User: The target is an ABM domain-containing protein from unclassified Actinomycetota, possibly just one domain of it: MPYVLIQHNVAKYAAFEPVFTGDEERRRRLGSKGGKLFRNVADPNNLFALFEWDTVENARKFAESYELREAVQWASDSMPPRATVVDVIMDTDA

The starting minibinder is: GPRPRVAKLHVGRPEPLPDGRTEVPAAARLVDADNPDRDLGLLPVLIRYGADITVELAKNNFSEADQANIRAEVAELFRAYLQ

Predicted starting complex, target first:
């Protein structure tokens, strides 16, 4: 089961939030099975998202998608978001 | 080029401003009026309201005429949202 791991530094979370929530239907249509949005406790503008994806091919398309970059440009600082397609190689109980 | 229409407004969390207005970040989902299957993406906007409603658009490449129409459509949808 592939995942998309996103690291995103935002300038203002309040401006990012509606873009993120507004993109939910599009992500689902493109193959997302859902995910979580995380915030660095030490830096509330440093965000991570982990999405489960249906296929590696669709995950790659999403990770490279122009629409992901455009949807977050208002909220982004000078560093572009990084989206990486990853796989699970080990599960652990602790 | 595409003739943008605002298909949906995703309204964020309101924040009070020092001048008594309320600022609300939002995202406008844009479509091509002549080809509605063509999703033009989400355009971030900043709504400020009190006695009136003003809309600021994020950086974009739309013409001034299209930007004016987008602002008007966002304001109309936001008024409906407030009701």
């Amino acid at each position: 089961m592939p995942y998309v791991l996103i690291q995103h530094n935002v300038a203002k979370y309040a401006a990012f939030e509606p873009v993120f929530t507004g993109d939910e239907e599009r992500r689902r249509r493109l193959g997302s099975k859902g995910g979580k949005l995380f915030r660095n406790v030490a830096d509330p503008n440093n965000l991570f998202a982990l999405f489960e994806w249906d296929t590696v091919e669709n995950a790659r398309k999403f990770a490279e998608s122009y629409e992901l970059r455009e949807a977050v440009q208002w909220a982004s600082d000078s560093m572009p978001p990084r989206a990486t397609v990853v796989d699970v190689i080990m599960d652990t109980d602790a | 080029g595409p003739r943008p229409r605002v298909a949906k407004l995703h309204v964020g969390r309101p924040e009070p401003l020092p001048d008594g207005r309320t600022e609300v970040p939002a995202a406008a989902r844009l479509v091509d009026a002549d080809n509605p299957d063509r999703d033009l993406g989400l355009l971030p906007v900043l709504i400020r309201y009190g006695a009136d409603i003003t809309v600021e658009l994020a950086k974009n490449n739309f013409s001034e005429a299209d930007q004016a129409n987008i602002r008007a459509e966002v304001a109309e949808l936001f008024r409906a949202y407030l009701q």

Where do they meet?

Model: The binder's strands lie against a helical stretch of the target around Ala15, Val19 and Gly22, and reach loop residues Lys12 and Trp74. All structures and binding effects here are computed, not measured. Each variant is compared with the parent, the best design so far, and replaces it only by outperforming it.

User: What about changing the binder's aspartate 19 to serine? It sits in a loop, with no lasting target contact.

Model: The swap is expected to hurt. Serine makes no lasting contact either, so the interface offers no explanation.

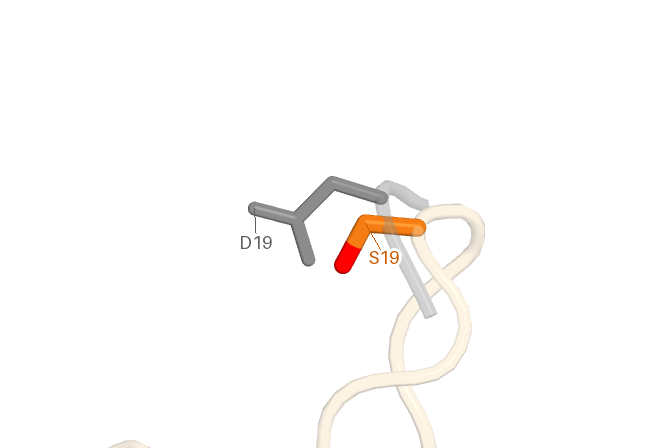
Aspartate 19 to serine, with the old side chain gray and the new one orange; target residues, blue elsewhere, are too distant to appear. Here and below, any dashes link polar atoms that lie close in one sampled model; some don't hold up in repeat predictions, and the text doesn't count them.

User: And leucine 40 to alanine, on strand 4, also without a regular partner?

Model: It is disfavored by the calculation. Alanine stays clear of the target too; perhaps the larger leucine supports the binder's own fold.

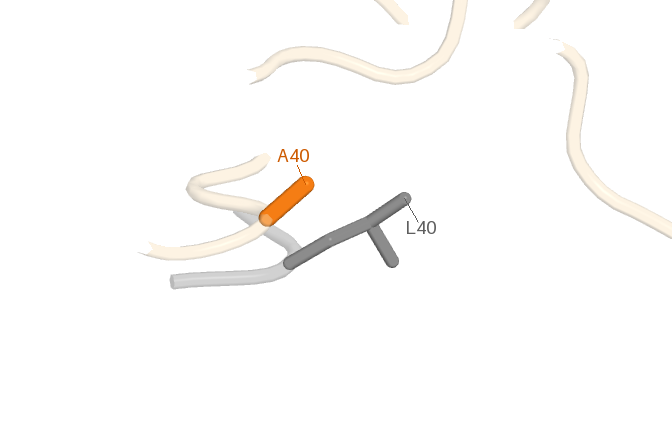
Leucine 40 to alanine, with no target residue near enough to draw.

User: Proline 25 on strand 3 rests against the target's Ala14 and Ala15. What about proline 25 to tyrosine?

Model: This is predicted to be advantageous, and becomes the parent. Tyr25 still covers both alanines, and also lies against the target's Lys12 and hydrogen-bonds to it. The broad ring and its hydroxyl probably outweigh the loss of the salt bridge from binder Arg13 to target Glu17.

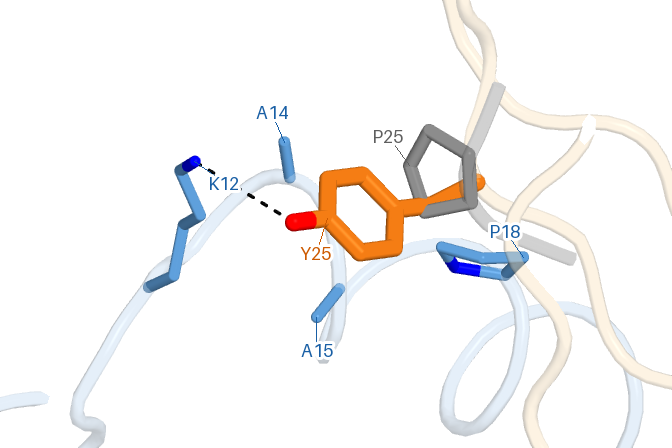
Proline 25 to tyrosine, beside target Lys12, Ala14, Ala15 and Pro18.

User: What of aspartate 19 to asparagine with alanine 58 to serine? Both are in loops, and only Ala58 touches the target, at Trp74.

Model: The pair is predicted to be harmless but no improvement, so the parent stays. Asn19 remains away from the target and Ser58 still meets Trp74, consistent with little change.

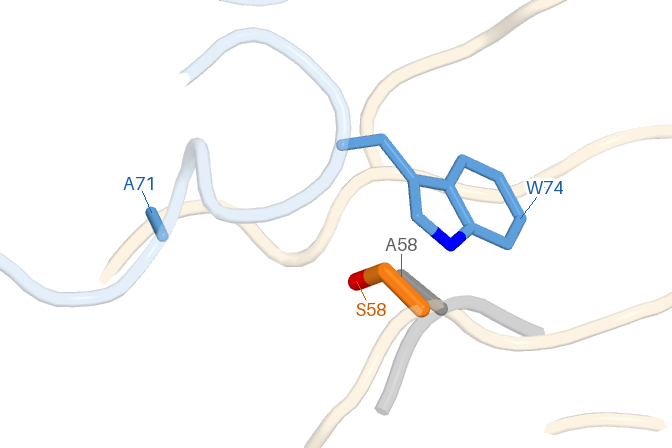
Alanine 58 to serine, near target Ala71 and Trp74.

User: Take histidine 10 to tyrosine with leucine 46 to arginine. His10 on strand 1 lies on the target's Gly22; Leu46 on strand 4 has no stable partner.

Model: The variant comes out ahead in the prediction, and both swaps carry forward. Tyr10 stays on Gly22, while Arg46 reaches the target's Trp74. Glycine leaves room for a ring, and arginine often lies well against tryptophan, but the credit cannot be divided.

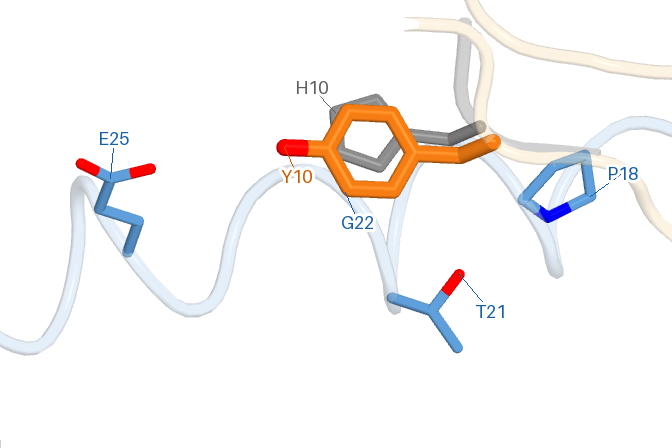
Histidine 10 to tyrosine, with target Pro18, Thr21, Gly22 and Glu25.

User: How about tyrosine 25 to valine with glutamate 56 to tyrosine? In this parent, Tyr25 touches the target's Lys12, Ala14, Ala15 and Trp74, and Glu56 on strand 5 leans on Trp74.

Model: Together they are predicted to be severely damaging, and the binder cannot be placed reliably. Valine may cover too little surface, or Tyr56 may crowd Trp74.

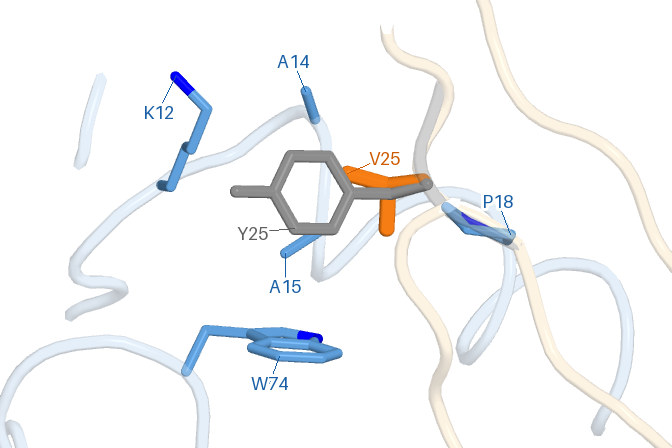
Tyrosine 25 to valine, overlaid on the parent's pose with target Lys12, Ala14, Ala15, Pro18 and Trp74.

User: And arginine 29 to glutamate with aspartate 39 to isoleucine? The binder's Arg29 on strand 3 forms a salt bridge with target Glu25, and its loop residue Asp39 grazes the target's own Arg29.

Model: The calculation disfavors them. Glu29 has no lasting partner and Ile39 only brushes the target's arginine. Poorer charge matching may be responsible, although the binder's Arg13 regains its salt bridge with Glu17.

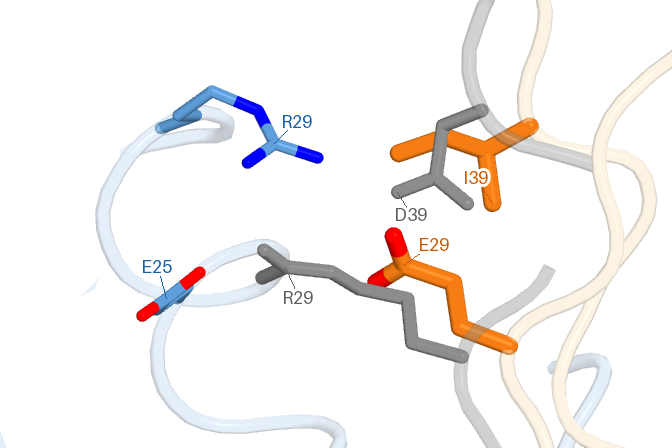
Arginine 29 to glutamate and aspartate 39 to isoleucine, facing target Glu25 and Arg29.

User: Proline 44 on strand 4 sits against the target's Val19 and Trp74. What does proline 44 to tryptophan do?

Model: It is expected to hurt badly. Trp44 keeps those neighbors and adds the target's Ala15, Phe16, Val72 and Ala75. More contact need not mean a better fit: the bulk may disrupt a space that suits compact proline.

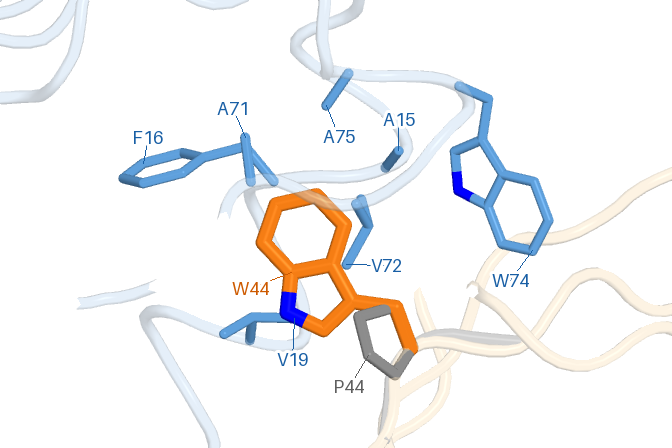
Proline 44 to tryptophan, among target Ala15, Phe16, Val19, Val72 and Trp74.

User: What about valine 45 to tyrosine with lysine 59 to histidine? Val45 on strand 4 skims the target's Trp74, and loop residue Lys59 skims Gln73.

Model: This variant comes out behind in the prediction. Neither new residue holds a contact, and the binder's Glu56 leaves Trp74. Either swap might loosen this edge of the interface.

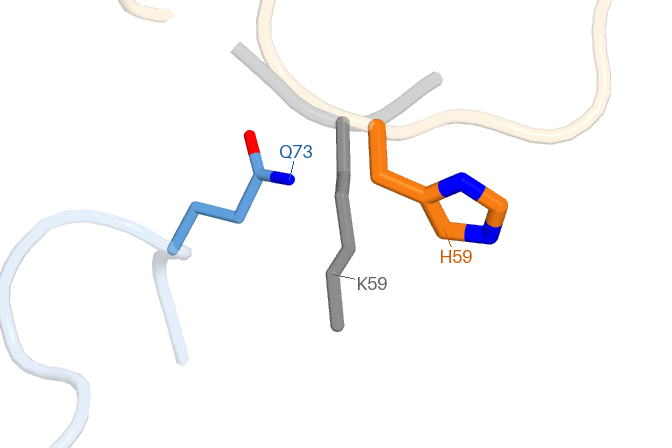
Lysine 59 to histidine, near target Gln73.

User: And valine 45 to isoleucine alone, at that same light contact with Trp74?

Model: That is predicted to be helpful, giving a new parent. Ile45 still only grazes Trp74, while the binder's Tyr10 gains contact with target Thr21. Isoleucine keeps valine's strand-friendly branching and may subtly adjust the sheet, though its own contacts don't explain the gain.

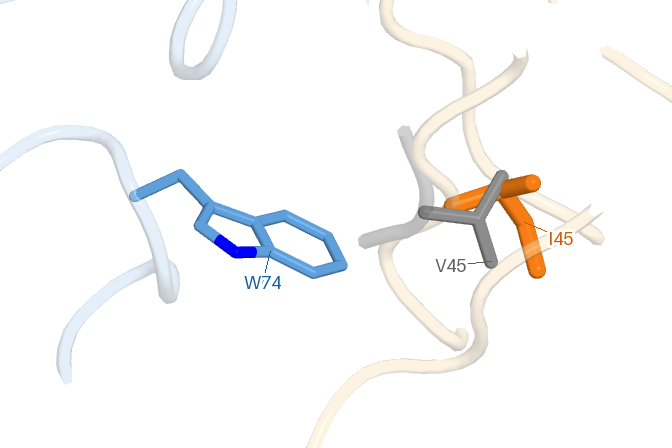
Valine 45 to isoleucine, near target Trp74.

User: Consider alanine 27 to phenylalanine with leucine 42 to isoleucine. Ala27 on strand 3 meets the target's Pro18 and Val19; Leu42 on strand 4 covers Val19, Gly22 and Asp23.

Model: The pair is strongly disfavored by the calculation, with no trustworthy binding arrangement. Phenylalanine may not fit where alanine sits close to the helix, but Ile42 could contribute too.

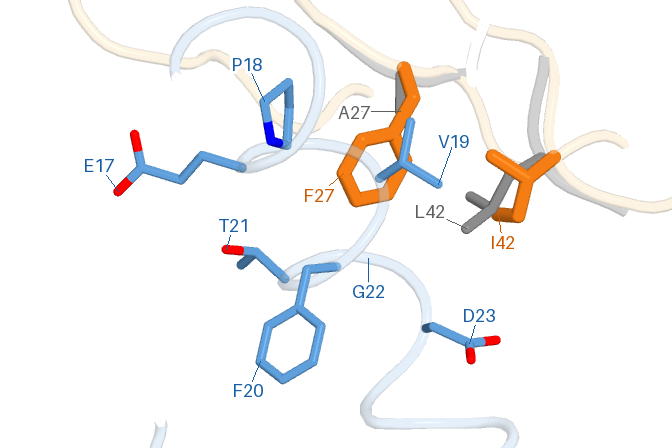
Alanine 27 to phenylalanine and leucine 42 to isoleucine, overlaid on the parent's pose along target Glu17 through Asp23.

User: What about tyrosine 25 to isoleucine, where the ring spans the target's Lys12, Ala14, Ala15 and Trp74?

Model: It is predicted to be very harmful, leaving the binder's placement uncertain. Since this swap comes alone, it suggests that hydrophobicity is not enough and that tyrosine's flat ring or hydroxyl matters.

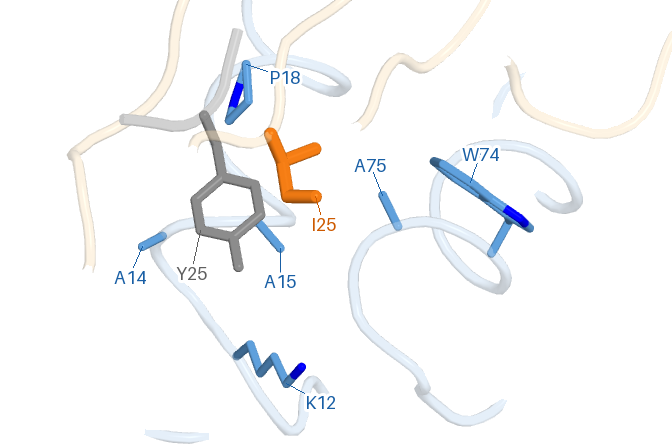
Tyrosine 25 to isoleucine, with target Lys12, Ala14, Ala15, Pro18, Trp74 and Ala75.

User: And arginine 13 to phenylalanine with glutamate 56 to proline? Loop residue Arg13 just brushes the target's Glu17, while Glu56 rests on Trp74.

Model: This falls far behind in the prediction. Neither replacement keeps a contact. The binder's Arg46 also leaves Trp74, Ala58 leaves Gln73, and Lys59 loses a backbone hydrogen bond to Gln73. Proline may distort strand 5, though Phe13 could share the blame.

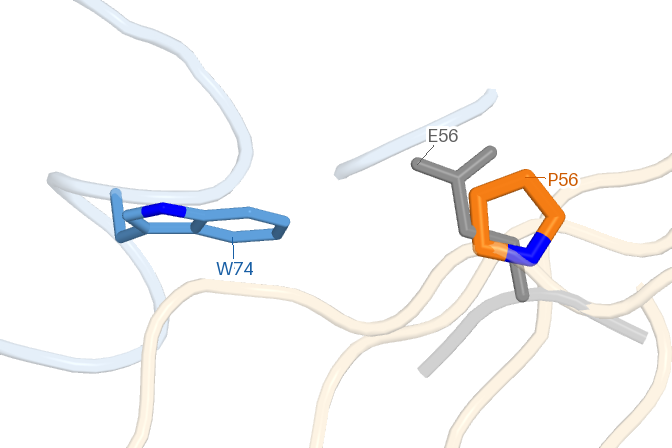
Glutamate 56 to proline, near target Trp74.

User: What does glutamate 56 to aspartate do at that Trp74 contact?

Model: The swap is predicted to be harmful. Asp56 no longer holds against Trp74, and the binder's Tyr10 and Ala58 lose Thr21 and Gln73, respectively. The charge is unchanged, so glutamate's extra length probably matters.

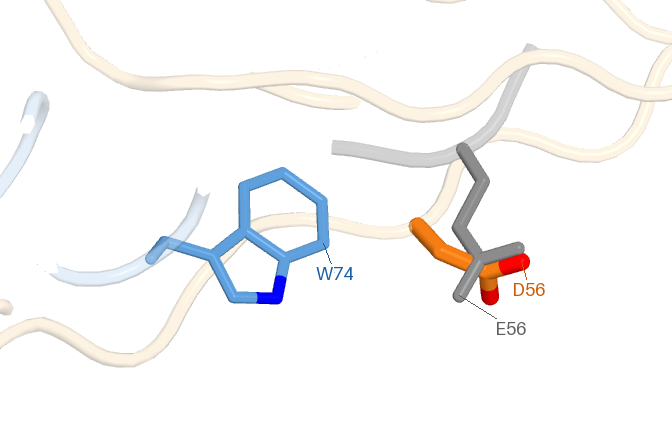
Glutamate 56 to aspartate, near target Trp74.

User: What about leucine 42 to isoleucine by itself, over the target's Val19, Gly22 and Asp23?

Model: It is expected to hurt. Ile42 keeps Val19 and Gly22 but loses Asp23, although the binder's Asp39 settles against target Arg29. Branching nearer the backbone seems to fit less well. The setback is smaller than with Phe27 included, suggesting that the phenylalanine adds damage of its own.

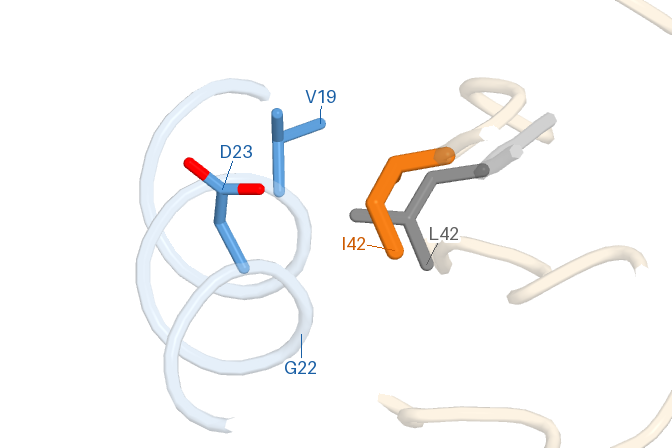
Leucine 42 to isoleucine, against target Val19, Gly22 and Asp23.

User: And leucine 42 to arginine, on the same patch?

Model: The calculation heavily disfavors it. Arg42 touches the target's Asp23 and forms salt bridges with it and Glu70, but abandons Val19 and Gly22 and approaches the like-charged Arg26. Binder Arg13 pairs with Glu17, while Tyr10 loses Thr21. Salt bridges apparently cannot replace leucine's nonpolar fit.

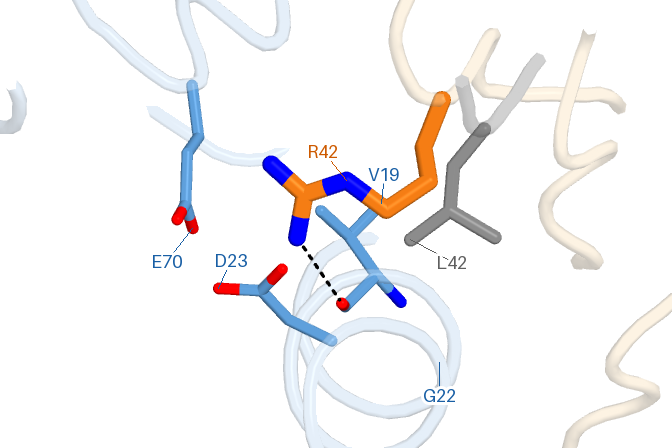
Leucine 42 to arginine, with target Val19, Gly22, Asp23 and Glu70.

User: How about glycine 12 to aspartate with arginine 29 to tyrosine? The binder's Gly12, in a loop, lightly touches target Pro18, and its Arg29 now only skims Glu25.

Model: The combination is predicted to be highly damaging, and no dependable pose emerges. Asp12 could crowd Pro18 or repel the target's Glu17, and Tyr29 removes a positive charge near Glu25. Their effects cannot be separated.

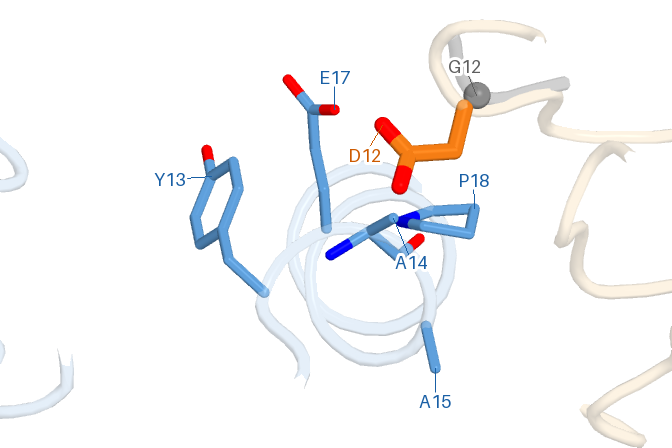
Glycine 12 to aspartate, overlaid on the parent's pose near target Tyr13, Ala14, Ala15, Glu17 and Pro18.

User: What about proline 44 to leucine, against the target's Val19 and Trp74?

Model: It comes out well behind in the prediction. Leu44 keeps both and adds the target's Ala15. As with tryptophan, the extra contact does not pay, suggesting that proline's compactness or backbone constraint matters.

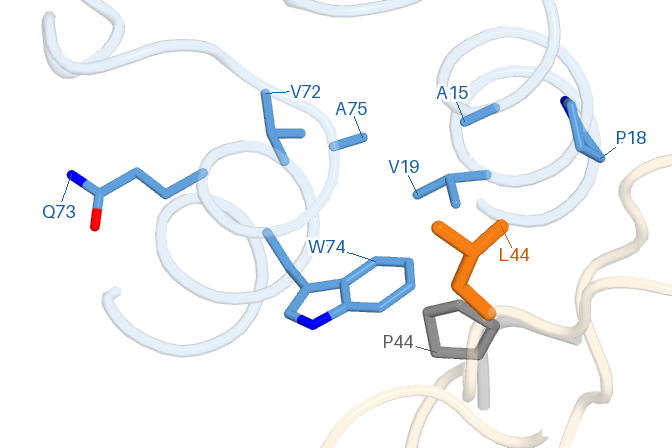
Proline 44 to leucine, among target Ala15, Pro18, Val19, Val72 and Trp74.

User: Which design is best overall?

Model: The parent carrying Tyr10, Tyr25, Ile45 and Arg46 is predicted to bind far better than the start, with a confidently modelled interface: GPRPRVAKLYVGRPEPLPDGRTEVYAAARLVDADNPDRDLGLLPIRIRYGADITVELAKNNFSEADQANIRAEVAELFRAYLQ

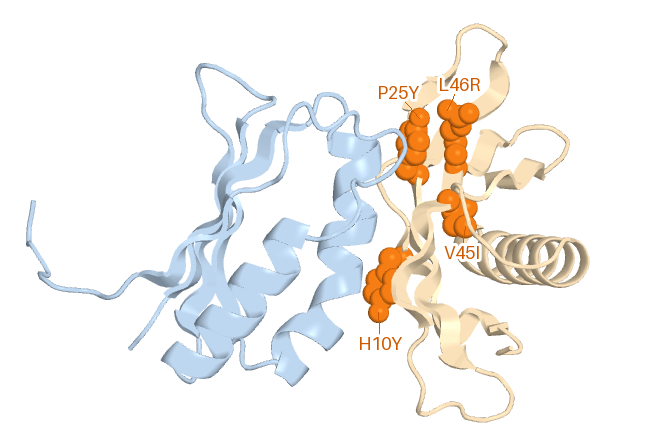
The final complex, with the target pale blue, the binder pale orange and side chains changed from the start as orange spheres.

User: What does this target want from a binder?

Model: The predictions favor a close fit along its helix: tyrosine at binder position 25 across target Lys12, Ala14 and Ala15, a small alanine at 27 against Pro18, leucine at 42 over Val19, Gly22 and Asp23, and proline at 44 between Val19 and Trp74.

Around the target's Trp74, they favor glutamate's reach at 56 and isoleucine at 45, with binder Ala58 and Lys59 meeting Gln73. Tyr10 over Thr21 and Gly22 and Arg46 on Trp74 are favored as a pair. The binder's Asp39 supplies a salt bridge to target Arg29.

They argue against larger side chains at 44 and probably 27, branched aliphatic ones at 25, isoleucine or arginine at 42, and a shorter acid at 56. Even positions off the interface, such as 19 and 40, can carry a predicted cost, and extra contacts are no substitute for the shape that fits.